The target was a CoA-binding protein from Bacteria candidate phyla.

Target sequence: MKIALFGASPRPDSLALKIQNHTISWNQTFLPINPKYEEIDGIKTYPDLTSLPEMPDLVVFMTNPQISLTLLDQVATKKVKKVWFQPGSFDDSVISKAETLGLKINTTHCILVAPQNLVEEFVNKD

Starting minibinder sequence: QSEEAKEKIREALKEFSNESRFKSEYEAIEFLREKVKEAKEIGADMKMIEAAIMYYEYYVKEGSDQYKGVRKWIRNVKKELGQ

Co-folded model of the target and the binder:
């Protein structure tokens, strides 16, 4: 499973870094996205979704809702269908846009505590 | 999760949703922590609510208004429990 993260952060106490370490512990490919950084904890970091070297299976959001709203355009352009919103990353406008774009979304589980098989089932379900 | 545990969680989330009940966001966090502790004593799986507390406290400490979005996320969790 290839997991991209909008809002990746190198800050030691950030929840974004916890997500990075958590998904790496699943032995999954992690693709951090943040234009501020070239690398986070030894992992090459990308400025946007379209510059990723691989097609992600899942895009996770750790951005504020206004930024999340804008970034959904990149998800649509890249043709990724599976989106996972962390707590605090969405509002009604973000959800409406994601649904209009035909995306399958999670708004009820946190990737830090969801079982790995639940995330895999979400990704693989048509 | 027993029906007793689900009801206890629903009541706690209902009280937490009443923002005027709390003098500060830190008081609201402590209220929810106490209710999580009580629910766990009767066998509830509180992992999702514990995650919500972690995000809520993180955003409050950062001075970010994203804690408001965590309250919305909690309402979605409550809806799944309360059906």
């Amino acid at each position: 499973m290839k997991i991209a993260l909008f809002g990746a952060s190198p800050r030691p106490d950030s929840l974004a870094l916890k997500i990075q370490n958590h998904t790496i512990s699943w032995n999954q490919t992690f693709l951090p996205i943040n234009p501020k950084y070239e690398e986070i904890d030894g992992i090459k970091t990308y400025p946007d979704l379209t510059s990723l070297p691989e097609m992600p299976d899942l895009v996770v959001f750790m951005t504020n809702p206004q930024i999340s709203l804008t970034l959904l355009d990149q998800v649509a352009t890249k043709k990724v269908k599976k989106v996972w919103f962390q707590p605090g990353s969405f509002d009604d406008s973000v959800i409406s846009k994601a649904e209009t774009l035909g995306l399958k979304i999670n708004t009820t589980h946190c990737i830090l505590v969801a079982p790995q098989n639940l995330v895999e089932e979400f990704v693989n379900k048509d | 999760q027993s029906e007793e545990a689900k009801e206890k969680i629903r009541e706690a989330l209902k009280e937490f949703s009443n923002e005027s009940r709390f003098k500060s966001e830190y008081e609201a966090i402590e209220f929810l922590r106490e209710k999580v502790k009580e629910a766990k004593e009767i066998g509830a799986d509180m992992k999702m609510i514990e995650a919500a507390i972690m995000y809520y406290e993180y955003y409050v400490k950062e001075g970010s208004d994203q804690y408001k979005g965590v309250r919305k996320w909690i309402r979605n969790v409550k809806k799944e429990l309360g059906q």

All structures and effects on binding described here were computed predictions, plausible estimates that were not measured.

## Candidate 1: Tyr59Phe and Asn76Phe

Binder Tyr59, on helix 3, hydrogen-bonded to the backbone of target Pro87 and lay against Gly88. Asn76, on helix 4, only grazed target Phe90, Thr107 and Thr108. Together, Tyr59Phe and Asn76Phe lowered predicted affinity.

Phe76 settled against target Phe90 and Thr107, but Phe59 made little contact, and binder Glu80 lost its hydrogen bond to target Thr108. Neither substitution could be blamed individually.

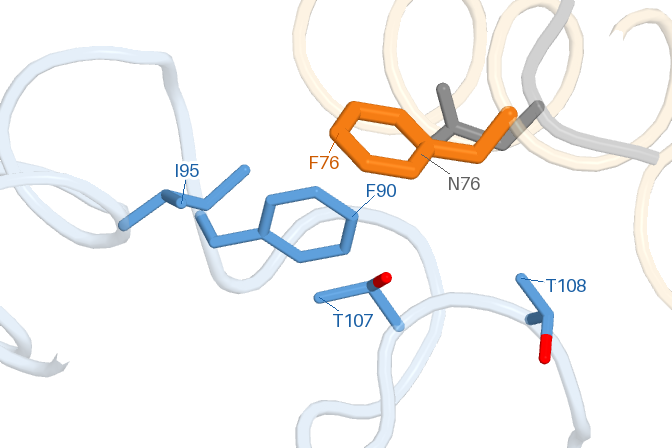
Asn76Phe is shown with target Phe90, Ile95, Thr107 and Thr108, with the old side chain gray, the new one orange and target residues blue. Each close-up shows one of several predicted models, with close polar atoms joined by dashes; the text counts only contacts that most of the models share.

## Candidate 2: Tyr59His and Val70Lys

Both original residues met target Pro87, Tyr59 through its hydrogen bond and Val70 through nonpolar contact from helix 4. The variant's predicted grip was far looser than the baseline's.

The binder could not be placed reliably. A smaller, more polar ring and a new charge may each have suited the proline's surroundings poorly.

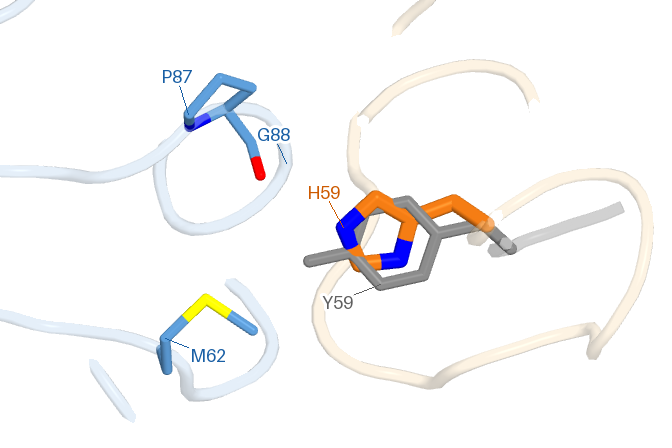
Tyr59His, laid onto the earlier design's pose, is shown with target Met62, Pro87 and Gly88.

## Candidate 3: Val77Ile

Binder Val77, on helix 4, brushed target Thr108. With Val77Ile, the target was predicted to find an essentially unchanged partner.

Ile77 made no lasting contact, so its extra carbon apparently had nothing to fill. Some packing elsewhere against target Cys110 and Val113 lapsed without evident cost.

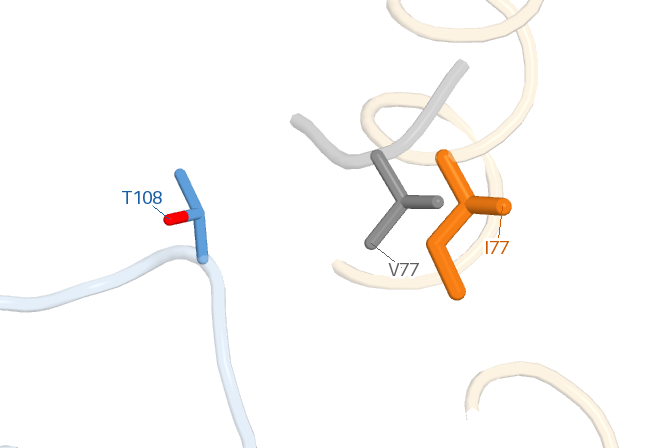
Val77Ile is shown with target Thr108.

## Candidate 4: Lys47Arg and Glu62Arg

On helix 3, Lys47 skimmed target Val113 and Glu62 formed a salt bridge with target Arg11. With both replaced by arginine, predicted binding stayed about flat.

Arg47 remained peripheral. Arg62 sat near the like charge of target Arg11 but paired with Asp13, so this mixed-charge loop may simply have exchanged one salt bridge for another.

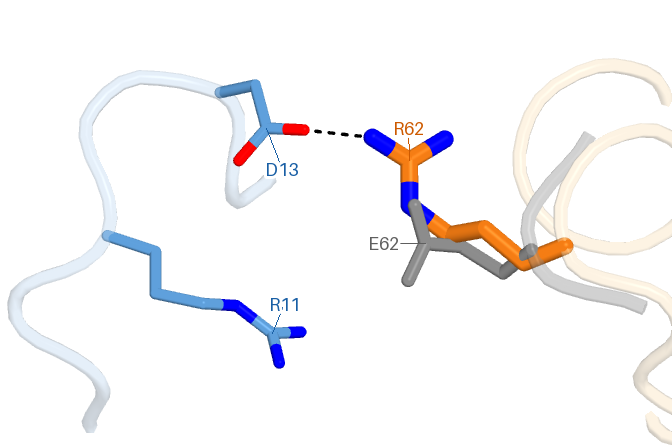
Glu62Arg is shown with target Arg11 and Asp13.

## Candidate 5: Tyr59Arg

This substitution alone replaced the binder tyrosine that met target Pro87 and Gly88. The predicted change in binding was a large decrease.

No credible bound arrangement emerged. Arginine can donate hydrogen bonds, but its flexible, charged chain was probably a poor stand-in for an aromatic ring beside this uncharged stretch of loop.

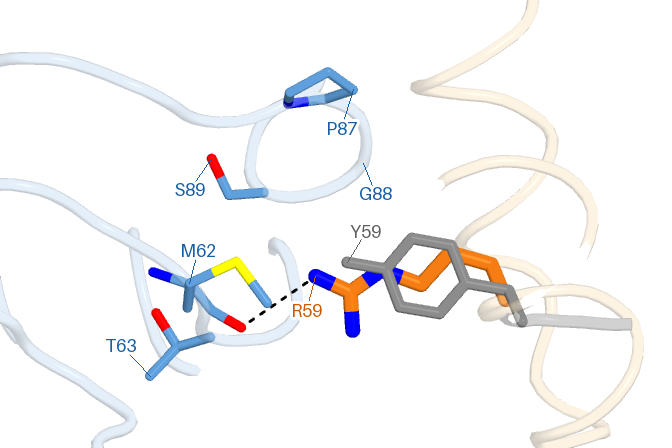
Tyr59Arg is shown with target Met62, Thr63, Pro87, Gly88 and Ser89.

## Candidate 6: Met54Ala

Binder Met54, on helix 3, rested against target Leu15. Met54Ala reduced computed affinity.

Ala54 hardly reached the leucine, and binder contacts with target Cys110 and Leu112 lapsed, as did the Glu80 hydrogen bond. The likely problem was giving up a contact while offering nothing in its place.

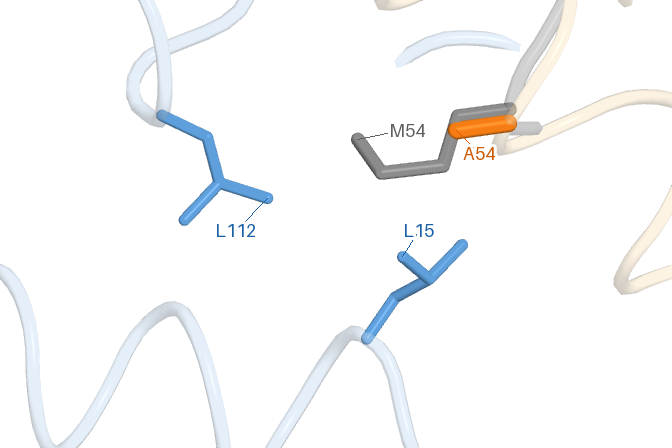
Met54Ala is shown with target Leu15 and Leu112.

## Candidate 7: Lys47Ser

Binder Lys47 had only a glancing contact with target Val113. The Lys47Ser variant's modelled grip was neither noticeably tighter nor looser.

Serine touched the valine just as lightly, and binder Met48 slipped off target Cys110. The lysine's length and charge appeared to contribute little.

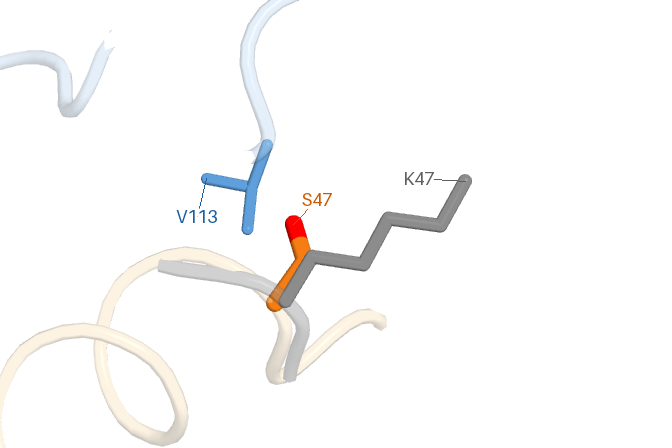
Lys47Ser is shown with target Val113.

## Candidate 8: Met48Phe

Binder Met48, on helix 3, lay across target His109, Cys110 and Val113. Carrying Met48Phe, the binder was expected to be much the same partner for the target.

Phe48 kept only a faint contact with Val113, while binder Asn76 gained a hydrogen bond to target Thr107. Either that compensated, or the methionine's packing had been worth little.

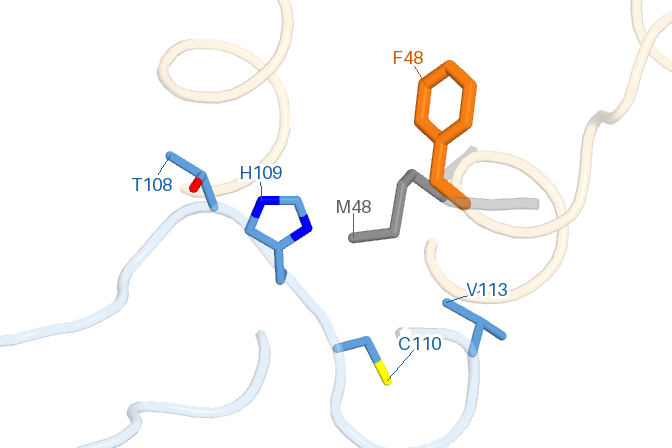
Met48Phe is shown with target Thr108, His109, Cys110 and Val113.

## Candidate 9: Lys47Met and Met54Ser

Binder Lys47 grazed target Val113, and Met54 leaned on target Leu15. When both substitutions were applied, predicted binding went down.

Met47 packed against the valine, but Ser54 had no persistent contact. The earlier alanine result pointed to the short side chain at 54 as the likelier cause, although this pair did not isolate it.

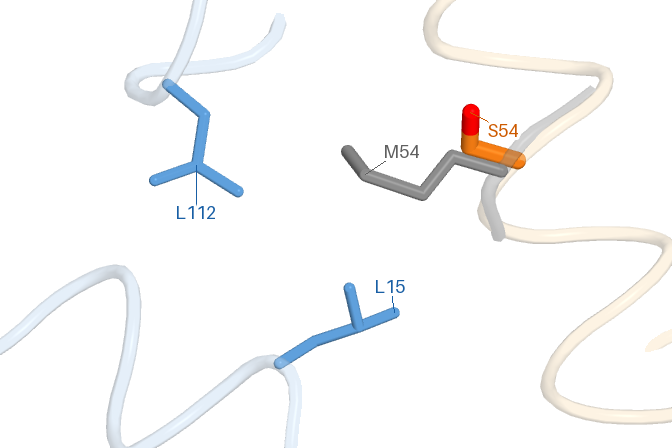
Met54Ser is shown with target Leu15 and Leu112.

## Candidate 10: Ala51Glu and Tyr59Phe

Binder Ala51, on helix 3, fitted against target Cys110 and Val113, while Tyr59 met Pro87 and Gly88. The computed result was a steep decrease in binding.

The complex had no dependable pose. Phe59 had been less damaging in candidate 1, which cast suspicion on Glu51, a larger, charged residue pressed into a nonpolar patch. That substitution was never tested alone.

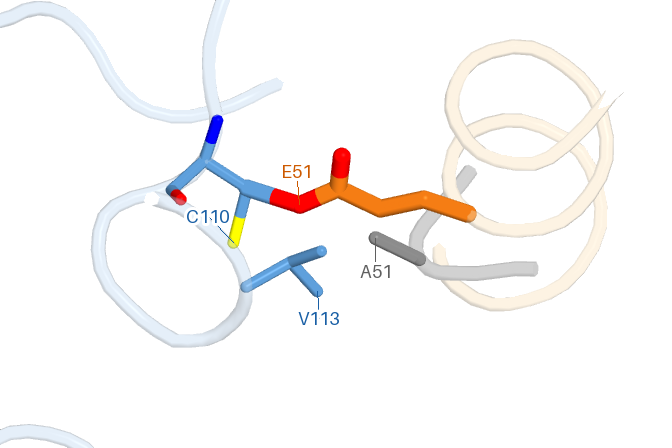
Ala51Glu is shown with target Cys110 and Val113.

## Candidate 11: Met48Asn and Tyr55Phe

Binder Met48 covered target His109, Cys110 and Val113. Tyr55, on helix 3, sat among target Leu15, Met62, Gln86, Pro87, Cys110 and Leu112 and hydrogen-bonded to Gln86. The pair raised predicted affinity and became the baseline.

Asn48 hydrogen-bonded to the backbone of target Thr108 and Cys110, and Phe55 kept the tyrosine's packing without its hydroxyl. Binder Val77 moved onto target Thr108, while Tyr59 lost its hydrogen bond. An amide matched to exposed backbone and a nonpolar ring in a mostly nonpolar pocket were both plausible contributors.

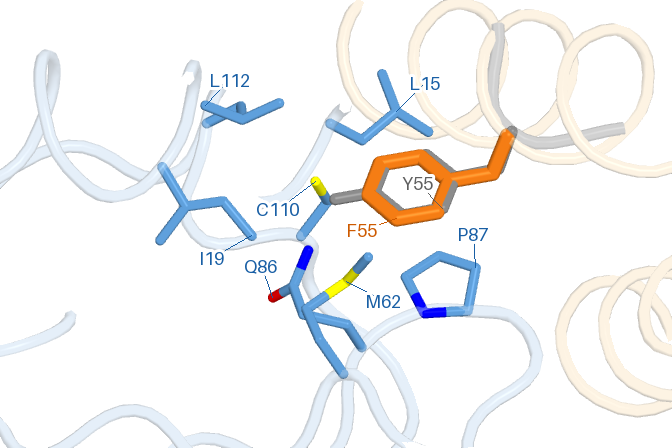
Tyr55Phe is shown with target Leu15, Ile19, Met62, Gln86, Pro87, Cys110 and Leu112.

## Candidate 12: Met54Glu

In the new baseline, binder Met54 still rested on target Leu15. The Met54Glu variant was predicted to grip more tightly, and it was carried forward.

Glu54 only skimmed the leucine, and some binder contacts with target Thr108 and Cys110 disappeared, so the contacts did not explain the gain. Unlike alanine or serine, glutamate may have offered a useful attraction to target Lys18, on the same helix as Leu15.

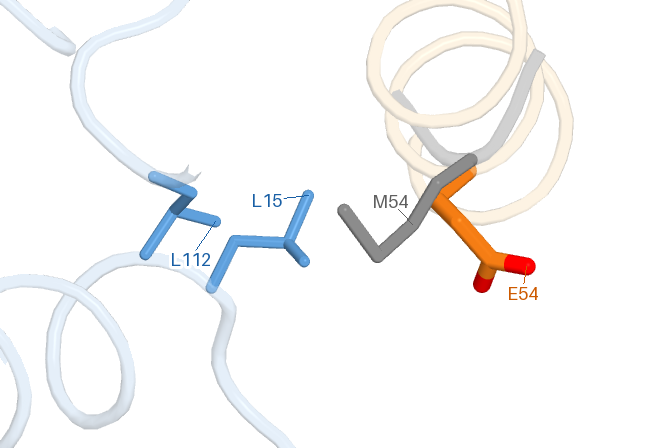
Met54Glu is shown with target Leu15 and Leu112.

## Candidate 13: Tyr59Asn

By this point, binder Tyr59 only brushed target Met62, Pro87 and Gly88. With Tyr59Asn, the target was predicted to find a far looser partner.

No trustworthy pose remained. Since the baseline already lacked the Pro87 hydrogen bond, that bond could not explain the loss. The tyrosine may instead have supported the binder's own structure or positioned its neighbours.

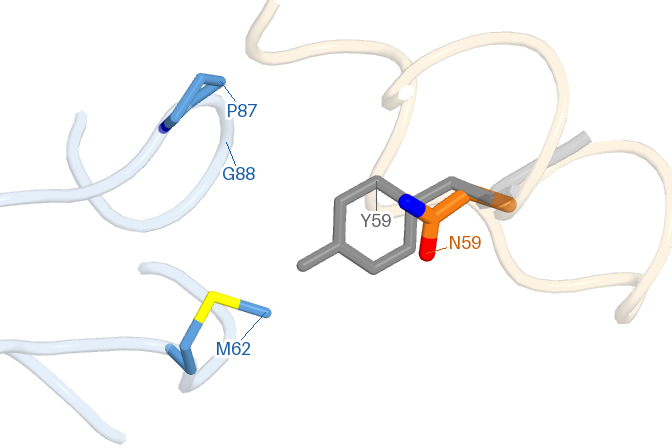
Tyr59Asn is shown with target Met62, Pro87 and Gly88.

## Candidate 14: Phe55Tyr

Binder Phe55 nestled among target Leu15, Met62, Gln86, Pro87 and Cys110. When its hydroxyl was restored, modelled binding fell.

Tyr55 kept those contacts and regained the Gln86 hydrogen bond, while smaller contacts shifted around the interface. This single reversal showed a preference for phenylalanine, probably because the bond did not repay the cost of burying a polar group.

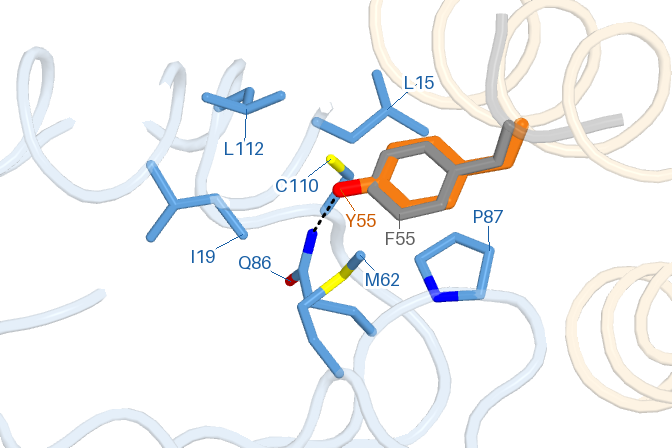
Phe55Tyr is shown with target Leu15, Ile19, Met62, Gln86, Pro87, Cys110 and Leu112.

## Candidate 15: Ala52Gly

Binder Ala52, on helix 3, had no regular contact with the target. The predicted effect of Ala52Gly was a large increase in binding, and this candidate became the baseline.

Gly52 made no steady contact either. On helix 4, however, Lys72 gained packing with target Phe90, Asn76 a hydrogen bond to Thr107, and Val77 contact with Thr108. Binder Asn48 left target His109, and Trp73 lost its bond to the Thr107 backbone. Glycine usually destabilizes helices, but removing a methyl group here may have let the helices settle differently; the contacts alone did not account for so large a gain.

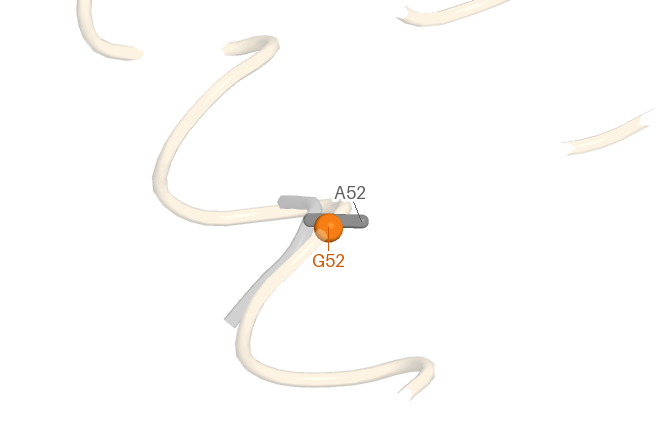
Ala52Gly is shown with no target residue close enough to be drawn.

## Candidate 16: Lys47Thr

Binder Lys47 still sat at the margin of target Val113. Lys47Thr left predicted affinity roughly unchanged.

Thr47 packed against the valine, but the added contact was apparently too peripheral to matter, consistent with the earlier serine result.

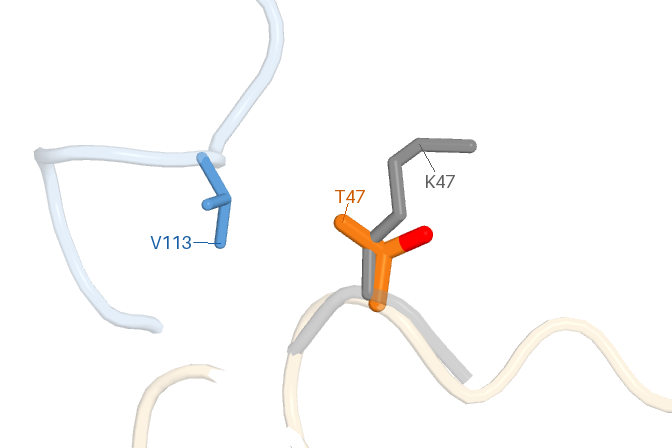
Lys47Thr is shown with target Val113.

## Candidate 17: Phe55Ala and Glu80Leu

Binder Phe55 filled the target pocket lined by Leu15, Met62, Gln86, Pro87, Cys110 and Leu112. Glu80, on helix 4, packed against and hydrogen-bonded to target Thr108. This variant's computed grip was looser than the baseline's.

Ala55 only grazed Leu15 and Pro87, while Leu80 kept the Thr108 packing but could not form the bond. Emptying the pocket was the likelier cost, though the two effects were not separated.

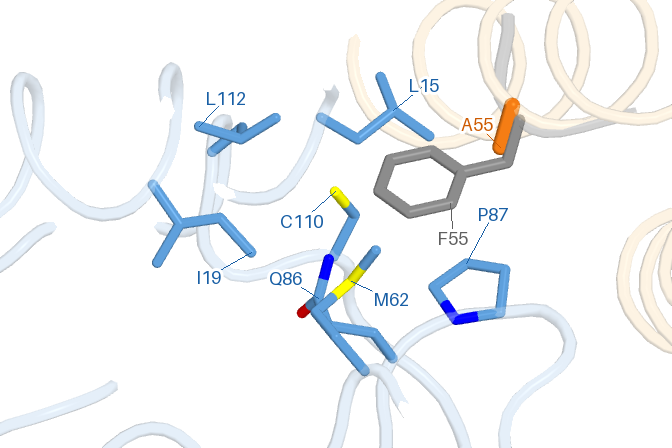
Phe55Ala is shown with target Leu15, Ile19, Met62, Gln86, Pro87, Cys110 and Leu112.

## What the predictions favored

Candidate 15 was the best design overall, carrying Met48Asn, Ala52Gly, Met54Glu and Tyr55Phe. Its interface was modelled with confidence, and it was predicted to bind far better than the starting design.

Final sequence: QSEEAKEKIREALKEFSNESRFKSEYEAIEFLREKVKEAKEIGADMKNIEAGIEFYEYYVKEGSDQYKGVRKWIRNVKKELGQ

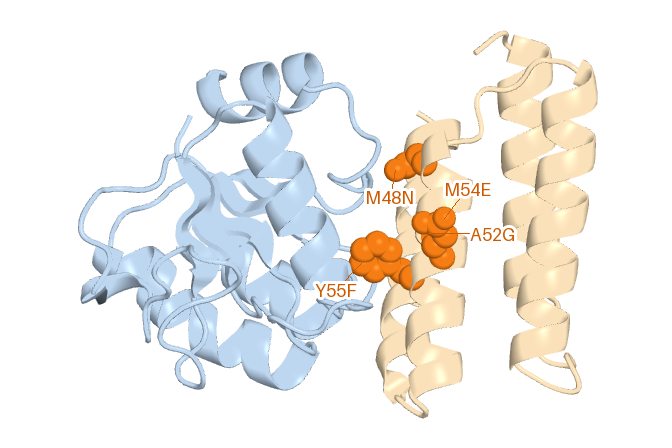
The whole final complex is shown with the target pale blue, the binder pale orange and the side chains that differ from the start as orange spheres.

The predictions favored a nonpolar centre, with phenylalanine at binder position 55 in the target pocket between Leu15, Met62, Pro87 and Leu112. Around it, binder Ala51 fitted target Cys110 and Val113, Tyr58 covered Ser14 and Leu15, Val70 met Pro87, and Trp73 spanned Pro87, Phe90, Thr108 and His109. None of these surrounding residues was substituted alone.

At the edges, the favored design used polar side chains with specific partners. Binder Glu54 formed a salt bridge with target Lys18 in the final model, as did Glu62 with Arg11 and Lys72 with Asp92. Binder Asn48 and Gln66 hydrogen-bonded to the target backbone, while Asn76 and Glu80 bonded to target Thr107 and Thr108.

Binder positions with little direct contact also mattered: the predictions preferred glycine at 52 and tyrosine at 59, whereas varying 47 or enlarging 77 offered little. They argued against replacing Tyr59, adding a hydroxyl to the ring at 55 or shortening 54. Less certainly, because these substitutions came in pairs, they also discouraged shrinking 55 and placing a charge at 51 or 70, against the target's nonpolar surface.